The target was a YqcC-like domain-containing protein from Gammaproteobacteria.

Target sequence: MAVKETMQLLTQLREQLQALDLWEGTPPSPELLKSTEPFAVDTLEFHQWLQFIMIPEFEHRIHNNIALPKGFAVSPMAEESWRGKWGERRALILTLRALDELHK

Starting antibody Fv, with heavy chain (HC) and light chain (LC) each numbered sequentially: VH: QVQLQESGPGLVKPSETLSLTCTVSGGSVISRRSSLGWIRQPPGKGLEWIGSIDDSGSTYYNPSLKSRVTISVDTSKNQFSLKMNSMTAADTAVYYCARRDIRLVDDDDYLMPKYSDYWGQGTLVTVSS VL: QSALTQPPSVSGAPGQRVAISCTGSSANTEGSFLVHWYQQLPRTAPKLLIYGNSKRASGVPDRFSGSQSGTSASLVITGLQPEDEADYFCQSTDFSLDARVFGTGTKVTVL

In silico complex, binder last:
Amino acid sequence: MAVKETMQLLTQLREQLQALDLWEGTPPSPELLKSTEPFAVDTLEFHQWLQFIMIPEFEHRIHNNIALPKGFAVSPMAEESWRGKWGERRALILTLRALDELHK
Amino acid sequence: QVQLQESGPGLVKPSETLSLTCTVSGGSVISRRSSLGWIRQPPGKGLEWIGSIDDSGSTYYNPSLKSRVTISVDTSKNQFSLKMNSMTAADTAVYYCARRDIRLVDDDDYLMPKYSDYWGQGTLVTVSS
Amino acid sequence: QSALTQPPSVSGAPGQRVAISCTGSSANTEGSFLVHWYQQLPRTAPKLLIYGNSKRASGVPDRFSGSQSGTSASLVITGLQPEDEADYFCQSTDFSLDARVFGTGTKVTVL
């Protein structure tokens, strides 16, 4: 239903993270990626959660024809996590808002 | 049950420093994913954000006030404070302390923060000779 | 930009629908990041109604709803009740200042 639009937003998000030097070349240790807390807030920074958890999970579901998540609000987490950096990260924030709206 | 109460002088002379304290009860003044702030409202007018301090101790200030404002936390008294230098009649307002708590919810692909706001009752500060 | 623009007042009869707009400037608040809405009853502190454009705070009736499109956000009250008579403020961000900004406020009158 929204698979094409979702892939476009995920591509935008990756490119925006890369442009801001927030796309990391080396993943966190496997233990940190196994967090059971929302947003992996105990082990990951928010940009790491986007790169290593959210984007791969959405891509995996799309590739395997698994239903995409519904009813989530990731952009308020951006507001919380990126205080003092909202202007610098505006494009990221607007992409996350579009993703939230698409999967409402 | 978090509750906030402002305290401080109701009258300040021009050019003096305002010092207000917000006492937190029903919880710790520093808590994970919480933000503490000060907002003012001149009589009969709208709201103006003064600044905030987050659980890491980072401060964020309204640029129009930044040169004269300091927000700080005293964990031993479970309080946070506002200092504002060089007060003028234009600074006459009701001053509110406020707190936003964010609880993270993950419930079967339903992932979102939930906000809880807490505000003090407000305290009128008049700047007059 | 230090404030978001709201109409000074709106009114409706009980049971009617009213809408309050909140509009940012083009340069710094255009496509406002997230809009929050506060209700302020006379001589009381503001109370959070809506956060993150559309999420209702705890205890807020579902007749209150929020939305955002382009440079504008809207608070809608359906089934207007006498107790809804209050001032309403939107709050968002100025991206160039990394600062929170409140709207100019709207008084809702129930006829």

All structures and binding effects described here were computed, not measured at the bench.

## Round 1

HC V105L+Y115N with LC F33M looked like a downgrade in silico. HC Val105 had brushed target Pro38, and HC Tyr115 target Pro76 and Glu79; neither replacement kept a steady contact. LC Met33 grazed target Arg97 as phenylalanine had, so the HC changes may have mattered more.

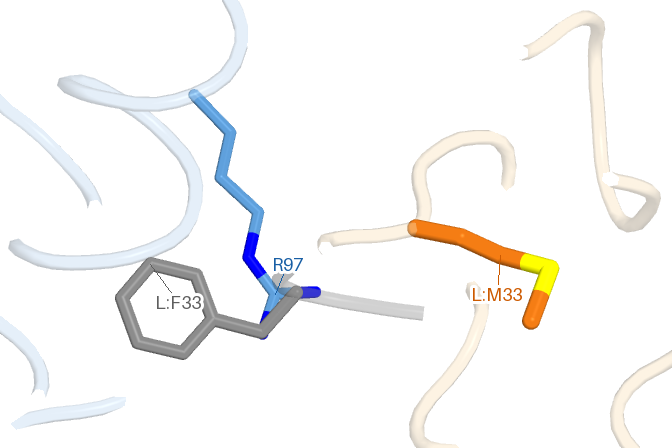
LC F33M near target Arg97, with the old binder overlaid on the new pose (old side chain gray, new orange, target blue). Only one of the repeated predictions is pictured each time, with dashes for its possible hydrogen bonds; the text follows the consensus of the predictions, so the two can differ.

## Round 2

LC G31S+S32M+L34K greatly weakened predicted affinity. LC Gly31 had lain near target Leu94 and Arg97, LC Ser32 had made a backbone hydrogen bond to that arginine, and LC Leu34 had rested against target Glu79. The variant could not be placed reliably, leaving the cause unresolved.

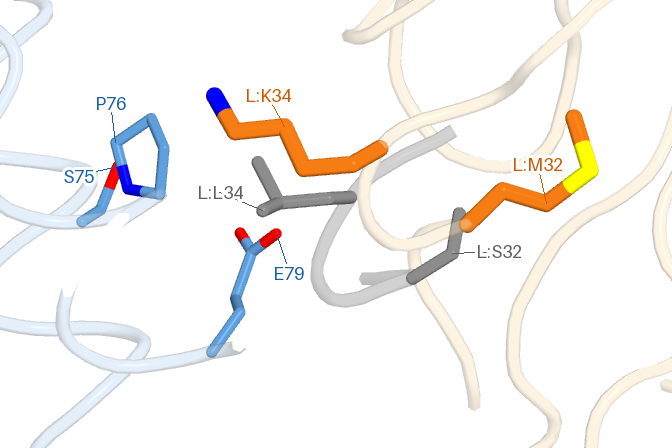
LC L34K+S32M with target Ser75, Pro76 and Glu79.

## Round 3

With LC E30Y+F33S+K55N, modelled binding improved over the start, and the mutations were carried forward. LC Tyr30 lost a backbone hydrogen bond to target Arg90, LC Ser33 skimmed target Leu94 and Arg97, and LC Asn55 sat more loosely against target Ala73 than lysine had. These contacts did not explain the gain.

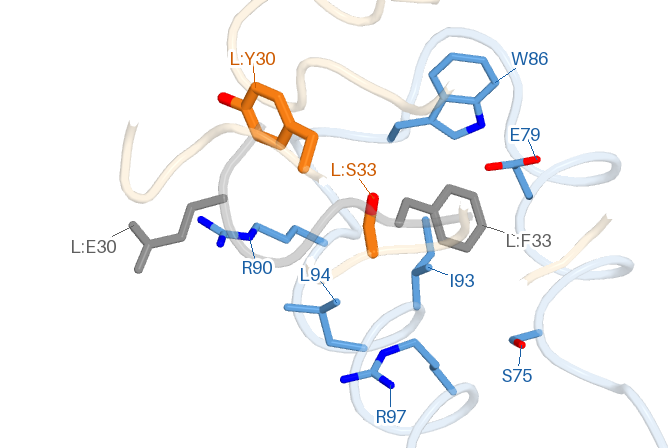
LC F33S+E30Y with target Glu79, Arg90, Leu94 and Arg97.

## Round 4

HC L111H with LC A27R+R100G came out as a large computed downgrade. HC Leu111 had nestled against target Pro38, Phe39 and Trp49, hydrogen-bonding backbone to backbone with target Ala73. Histidine retained only Phe39, perhaps being too polar for this hydrophobic patch. LC Arg27 lost a backbone bond to target Arg90, and LC Gly100 largely released target Trp86.

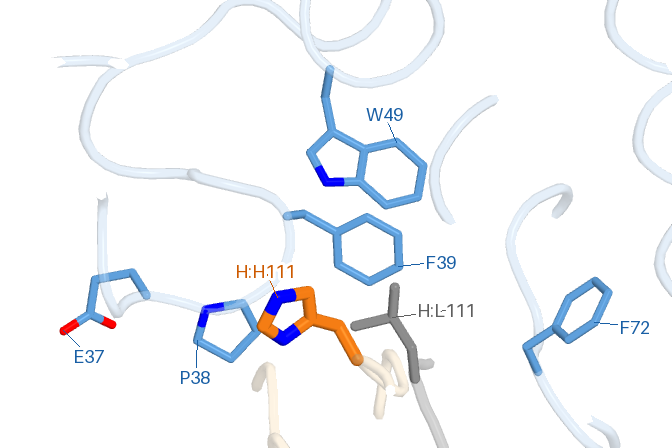
HC L111H with target Pro38, Phe39 and Trp49.

## Round 5

HC R33S with LC S33Y+D98L sharply reduced expected affinity. HC Arg33 and LC Ser33 had made only light contacts, whereas LC Asp98 had hydrogen-bonded to the backbone of target Trp86 and Gly87. A leucine side chain cannot do that, a plausible cost, though no dependable pose emerged to check.

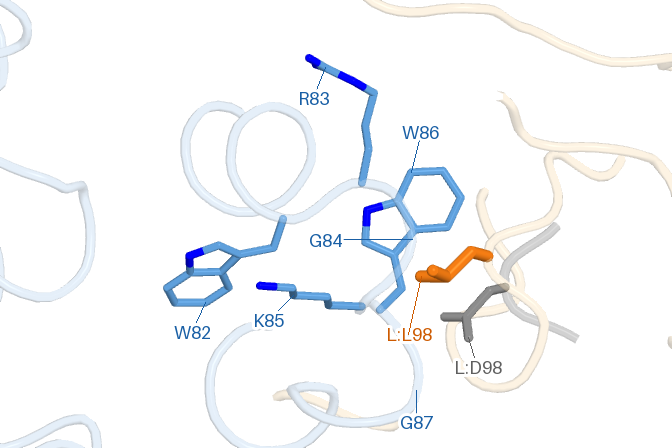
LC D98L overlaid on the earlier design's pose, beside target Gly84, Trp86 and Gly87.

## Round 6

With HC Y60R+Y110Q and LC S33N, predicted binding held steady against the best design so far, which was retained. HC Arg60 loosened tyrosine's contact with target Arg83 and Gly84, while HC Asp55 gained a possibly compensating salt bridge to that arginine. HC Gln110 still met target Gly71, and LC Asn33 made only glancing contacts.

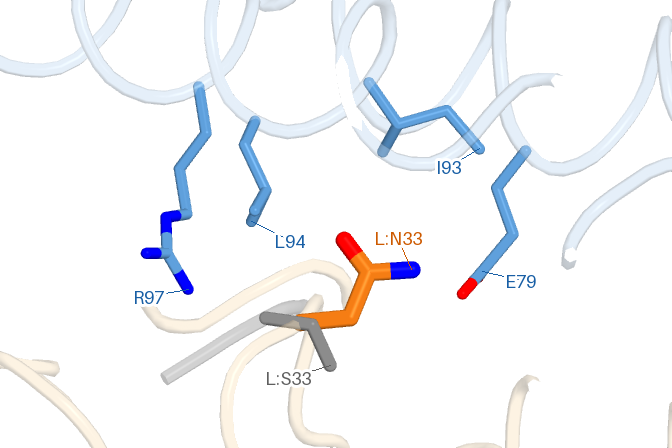
LC S33N with target Glu79, Ile93, Leu94 and Arg97.

## Round 7

HC D54E+D109Y with LC S32T looked much worse in silico. HC Glu54 preserved the salt bridge to target Arg83, but HC Tyr109 gave up the one to target Arg61, and LC Thr32 lost the backbone bond to target Arg97. Those missing polar interactions were the likeliest cause.

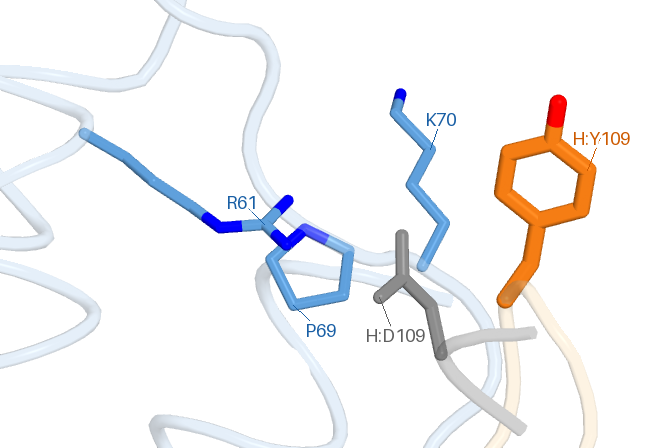
HC D109Y with target Arg61, Pro69 and Lys70.

## Round 8

LC Y30E+T93I improved predicted affinity, and both mutations were kept. Where tyrosine had made no steady contact, the restored LC Glu30 formed a salt bridge with target Arg90. LC Ile93 traded threonine's hydrogen bond to target Glu79 for packing, while staying against target Trp86. LC Arg100 now paired with that glutamate, and LC Phe95 reached target Ile93 and Leu94. Charge pairing and hydrophobic contact may both have helped.

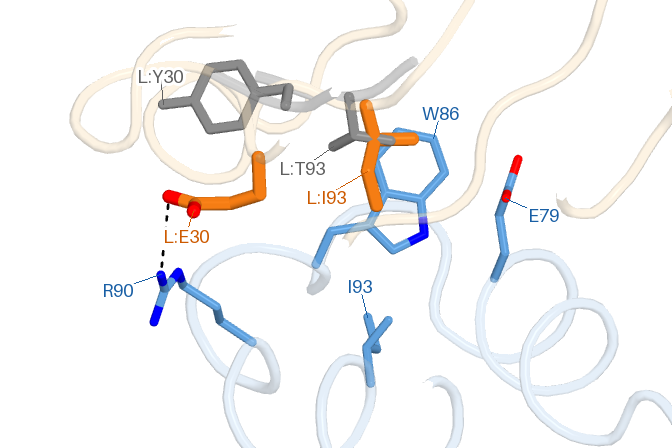
LC T93I+Y30E with target Glu79, Trp86, Arg90 and Ile93.

## Round 9

With HC L104E and LC L34R, modelled binding fell below the best design so far. HC Glu104 kept leucine's neighbours, target Pro38, Phe39, Val41 and Met77, but burying a charge there was probably costly. LC Arg34 gained a salt bridge to target Asp100, yet brought a positive charge close to target Arg97, which leucine had simply leaned on.

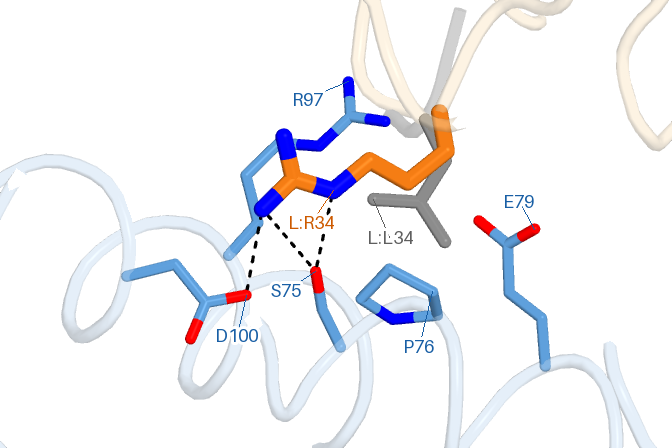
LC L34R with target Ser75, Glu79, Arg97 and Asp100.

## Round 10

HC L36W+Y110R with LC N55L registered as a computed upgrade and was carried forward. HC position 36 had no steady target contact before or after, HC Arg110 lay against target Gly71 as tyrosine had, and LC Leu55 brushed target Pro76 as well as Ala73. LC Leu34 also settled against that proline, but such small shifts offered no clear explanation.

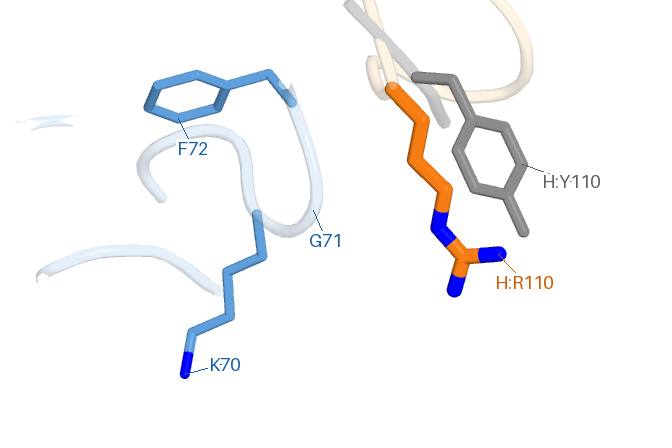
HC Y110R with target Lys70, Gly71 and Phe72.

## Round 11

HC L104Y+L111Q with LC D98R severely weakened predicted affinity. HC Tyr104 kept leucine's partners, while HC Gln111 lost target Trp49 and hydrogen-bonded to the backbone of target Phe39. LC Arg98 exchanged aspartate's bonds to target Trp86 and Gly87 for a salt bridge with target Glu88. The new polar contacts apparently could not repay the losses.

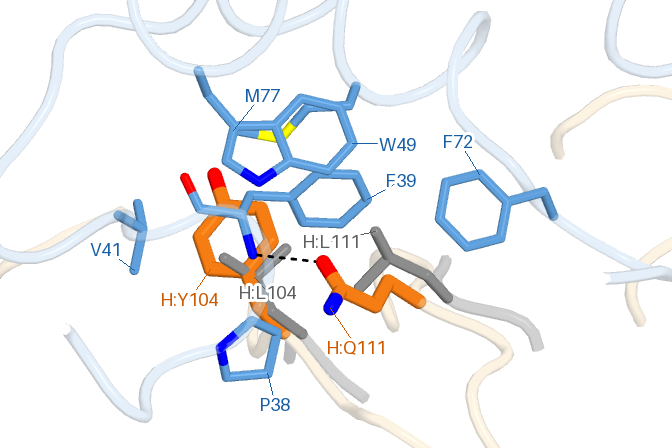
HC L111Q+L104Y with target Pro38, Phe39, Val41, Trp49 and Met77.

## Round 12

With LC E30Q+L55N+F95M, expected binding deteriorated. Neutral LC Gln30 lost the salt bridge to target Arg90, and LC Met95 lacked phenylalanine's packing against target Gly87 and Leu94. Either could have hurt; LC Asn55 kept the same faint contacts as leucine.

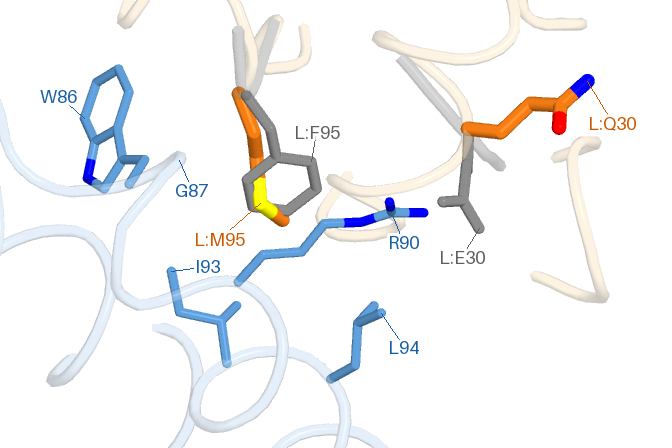
LC F95M+E30Q with target Trp86, Gly87, Arg90, Ile93 and Leu94.

## Round 13

HC R100Y+L111N with LC R100K looked like a major downgrade in silico. HC Asn111 only grazed target Trp49 and Phe72, again suggesting that this patch preferred leucine. HC Tyr100 lost the salt bridge to target Glu80. LC Lys100, although still positive, lost those to target Glu79 and Glu80, hinting that arginine's reach and shape mattered.

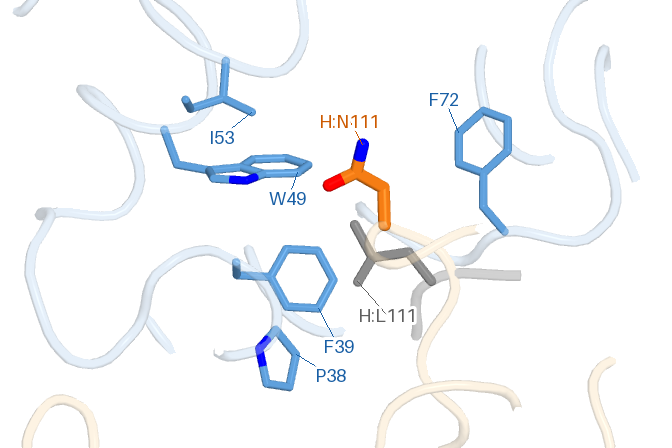
HC L111N with target Pro38, Phe39, Trp49 and Phe72.

## Round 14

HC L104I with LC I93S+F95G greatly lowered modelled affinity. HC Ile104 kept leucine's partners, and LC Ser93 added a hydrogen bond to target Glu79. LC Gly95, however, lacked the ring that had covered target Trp86, Gly87, Arg90, Ile93 and Leu94, probably the main loss.

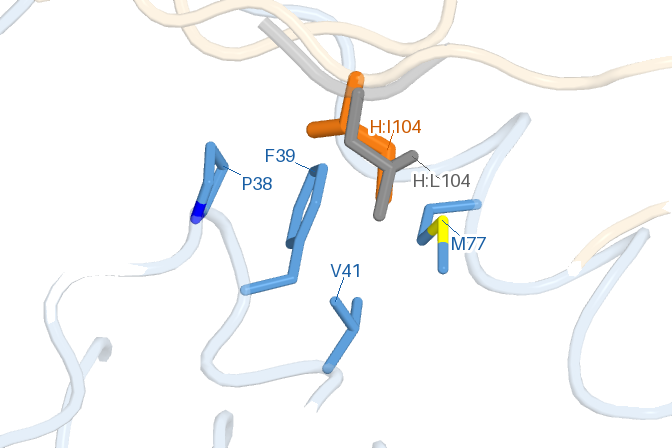
HC L104I with target Pro38, Phe39, Val41 and Met77.

## Round 15

With HC D54T+P113L and LC L55Y, predicted binding declined relative to the best design so far. HC Thr54 still touched target Arg83 but lost the salt bridge, and HC Leu113 lost proline's contact with target Phe39. LC Tyr55 added a hydrogen bond to the backbone of target Phe72, seemingly too little to compensate.

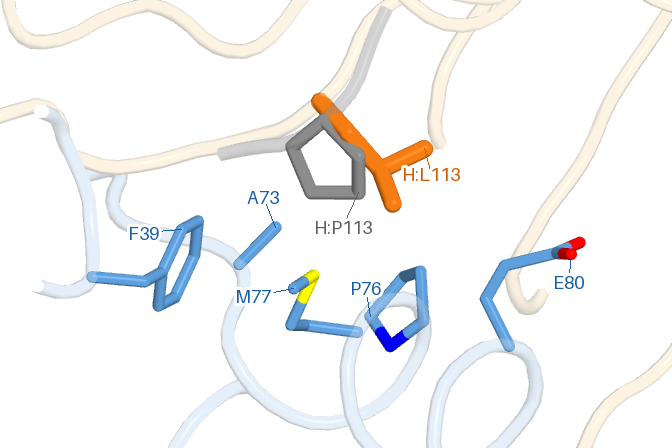
HC P113L with target Phe39, Pro76 and Met77.

## Round 16

LC S32I+L34A was a computed downgrade. LC Ile32 lost serine's backbone bond to target Arg97. LC Leu34 had fitted against target Ser75, Pro76, Glu79 and Arg97, a surface that alanine appeared too short to cover.

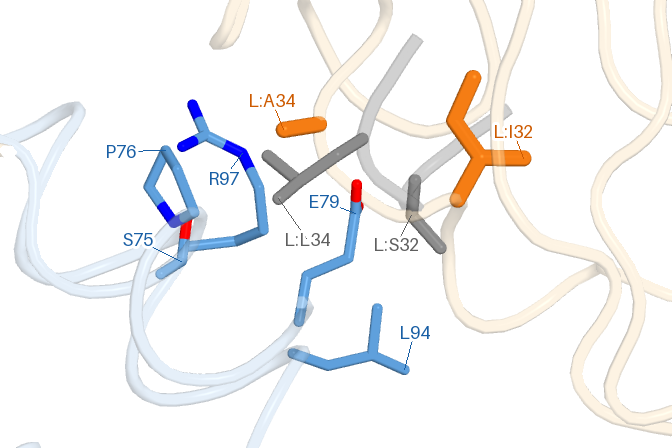
LC L34A+S32I with target Ser75, Pro76, Glu79, Leu94 and Arg97.

## What the predictions favored

The best design overall came from round 10 and was predicted to bind far better than the start. It carried HC L36W+Y110R and LC F33S+K55L+T93I.

Final sequence: VH: QVQLQESGPGLVKPSETLSLTCTVSGGSVISRRSSWGWIRQPPGKGLEWIGSIDDSGSTYYNPSLKSRVTISVDTSKNQFSLKMNSMTAADTAVYYCARRDIRLVDDDDRLMPKYSDYWGQGTLVTVSS VL: QSALTQPPSVSGAPGQRVAISCTGSSANTEGSSLVHWYQQLPRTAPKLLIYGNSLRASGVPDRFSGSQSGTSASLVITGLQPEDEADYFCQSIDFSLDARVFGTGTKVTVL

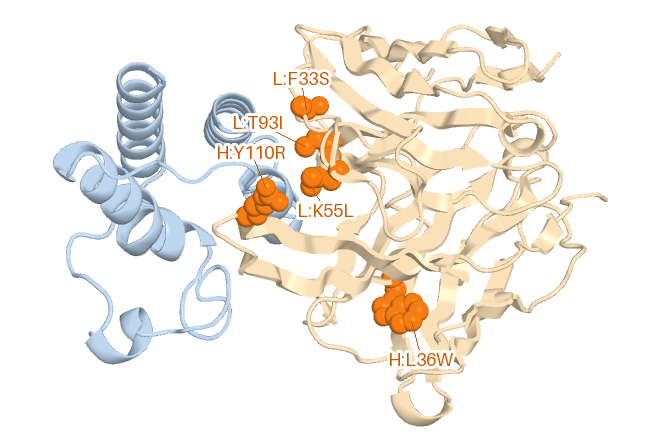
The final complex, with the target pale blue, the binder pale orange and side chains that differ from the start as orange spheres.

Because mutations always came in groups, preferences at single positions remained inferences. The predictions favored hydrophobic side chains on two target surfaces: HC Leu104, Leu111 and Pro113 around target Phe39, and LC Ile93 and Phe95 around target Trp86. They also favored LC Leu34 beside target Glu79, and small LC Ser32 with its backbone bond to target Arg97.

Elsewhere they favored complementary charges: HC Asp54, HC Asp109 and LC Glu30 facing target Arg83, Arg61 and Arg90 respectively, and Arg100 of both HC and LC facing the target's Glu79 and Glu80 patch. LC Asp98 suited the target backbone at Trp86 and Gly87, while HC position 110 tolerated varied side chains.

The predictions argued against polar replacements for HC Leu111, charge at HC Leu104 or LC Leu34, shrinking LC Leu34 or Phe95, and giving up established salt bridges for a new contact elsewhere.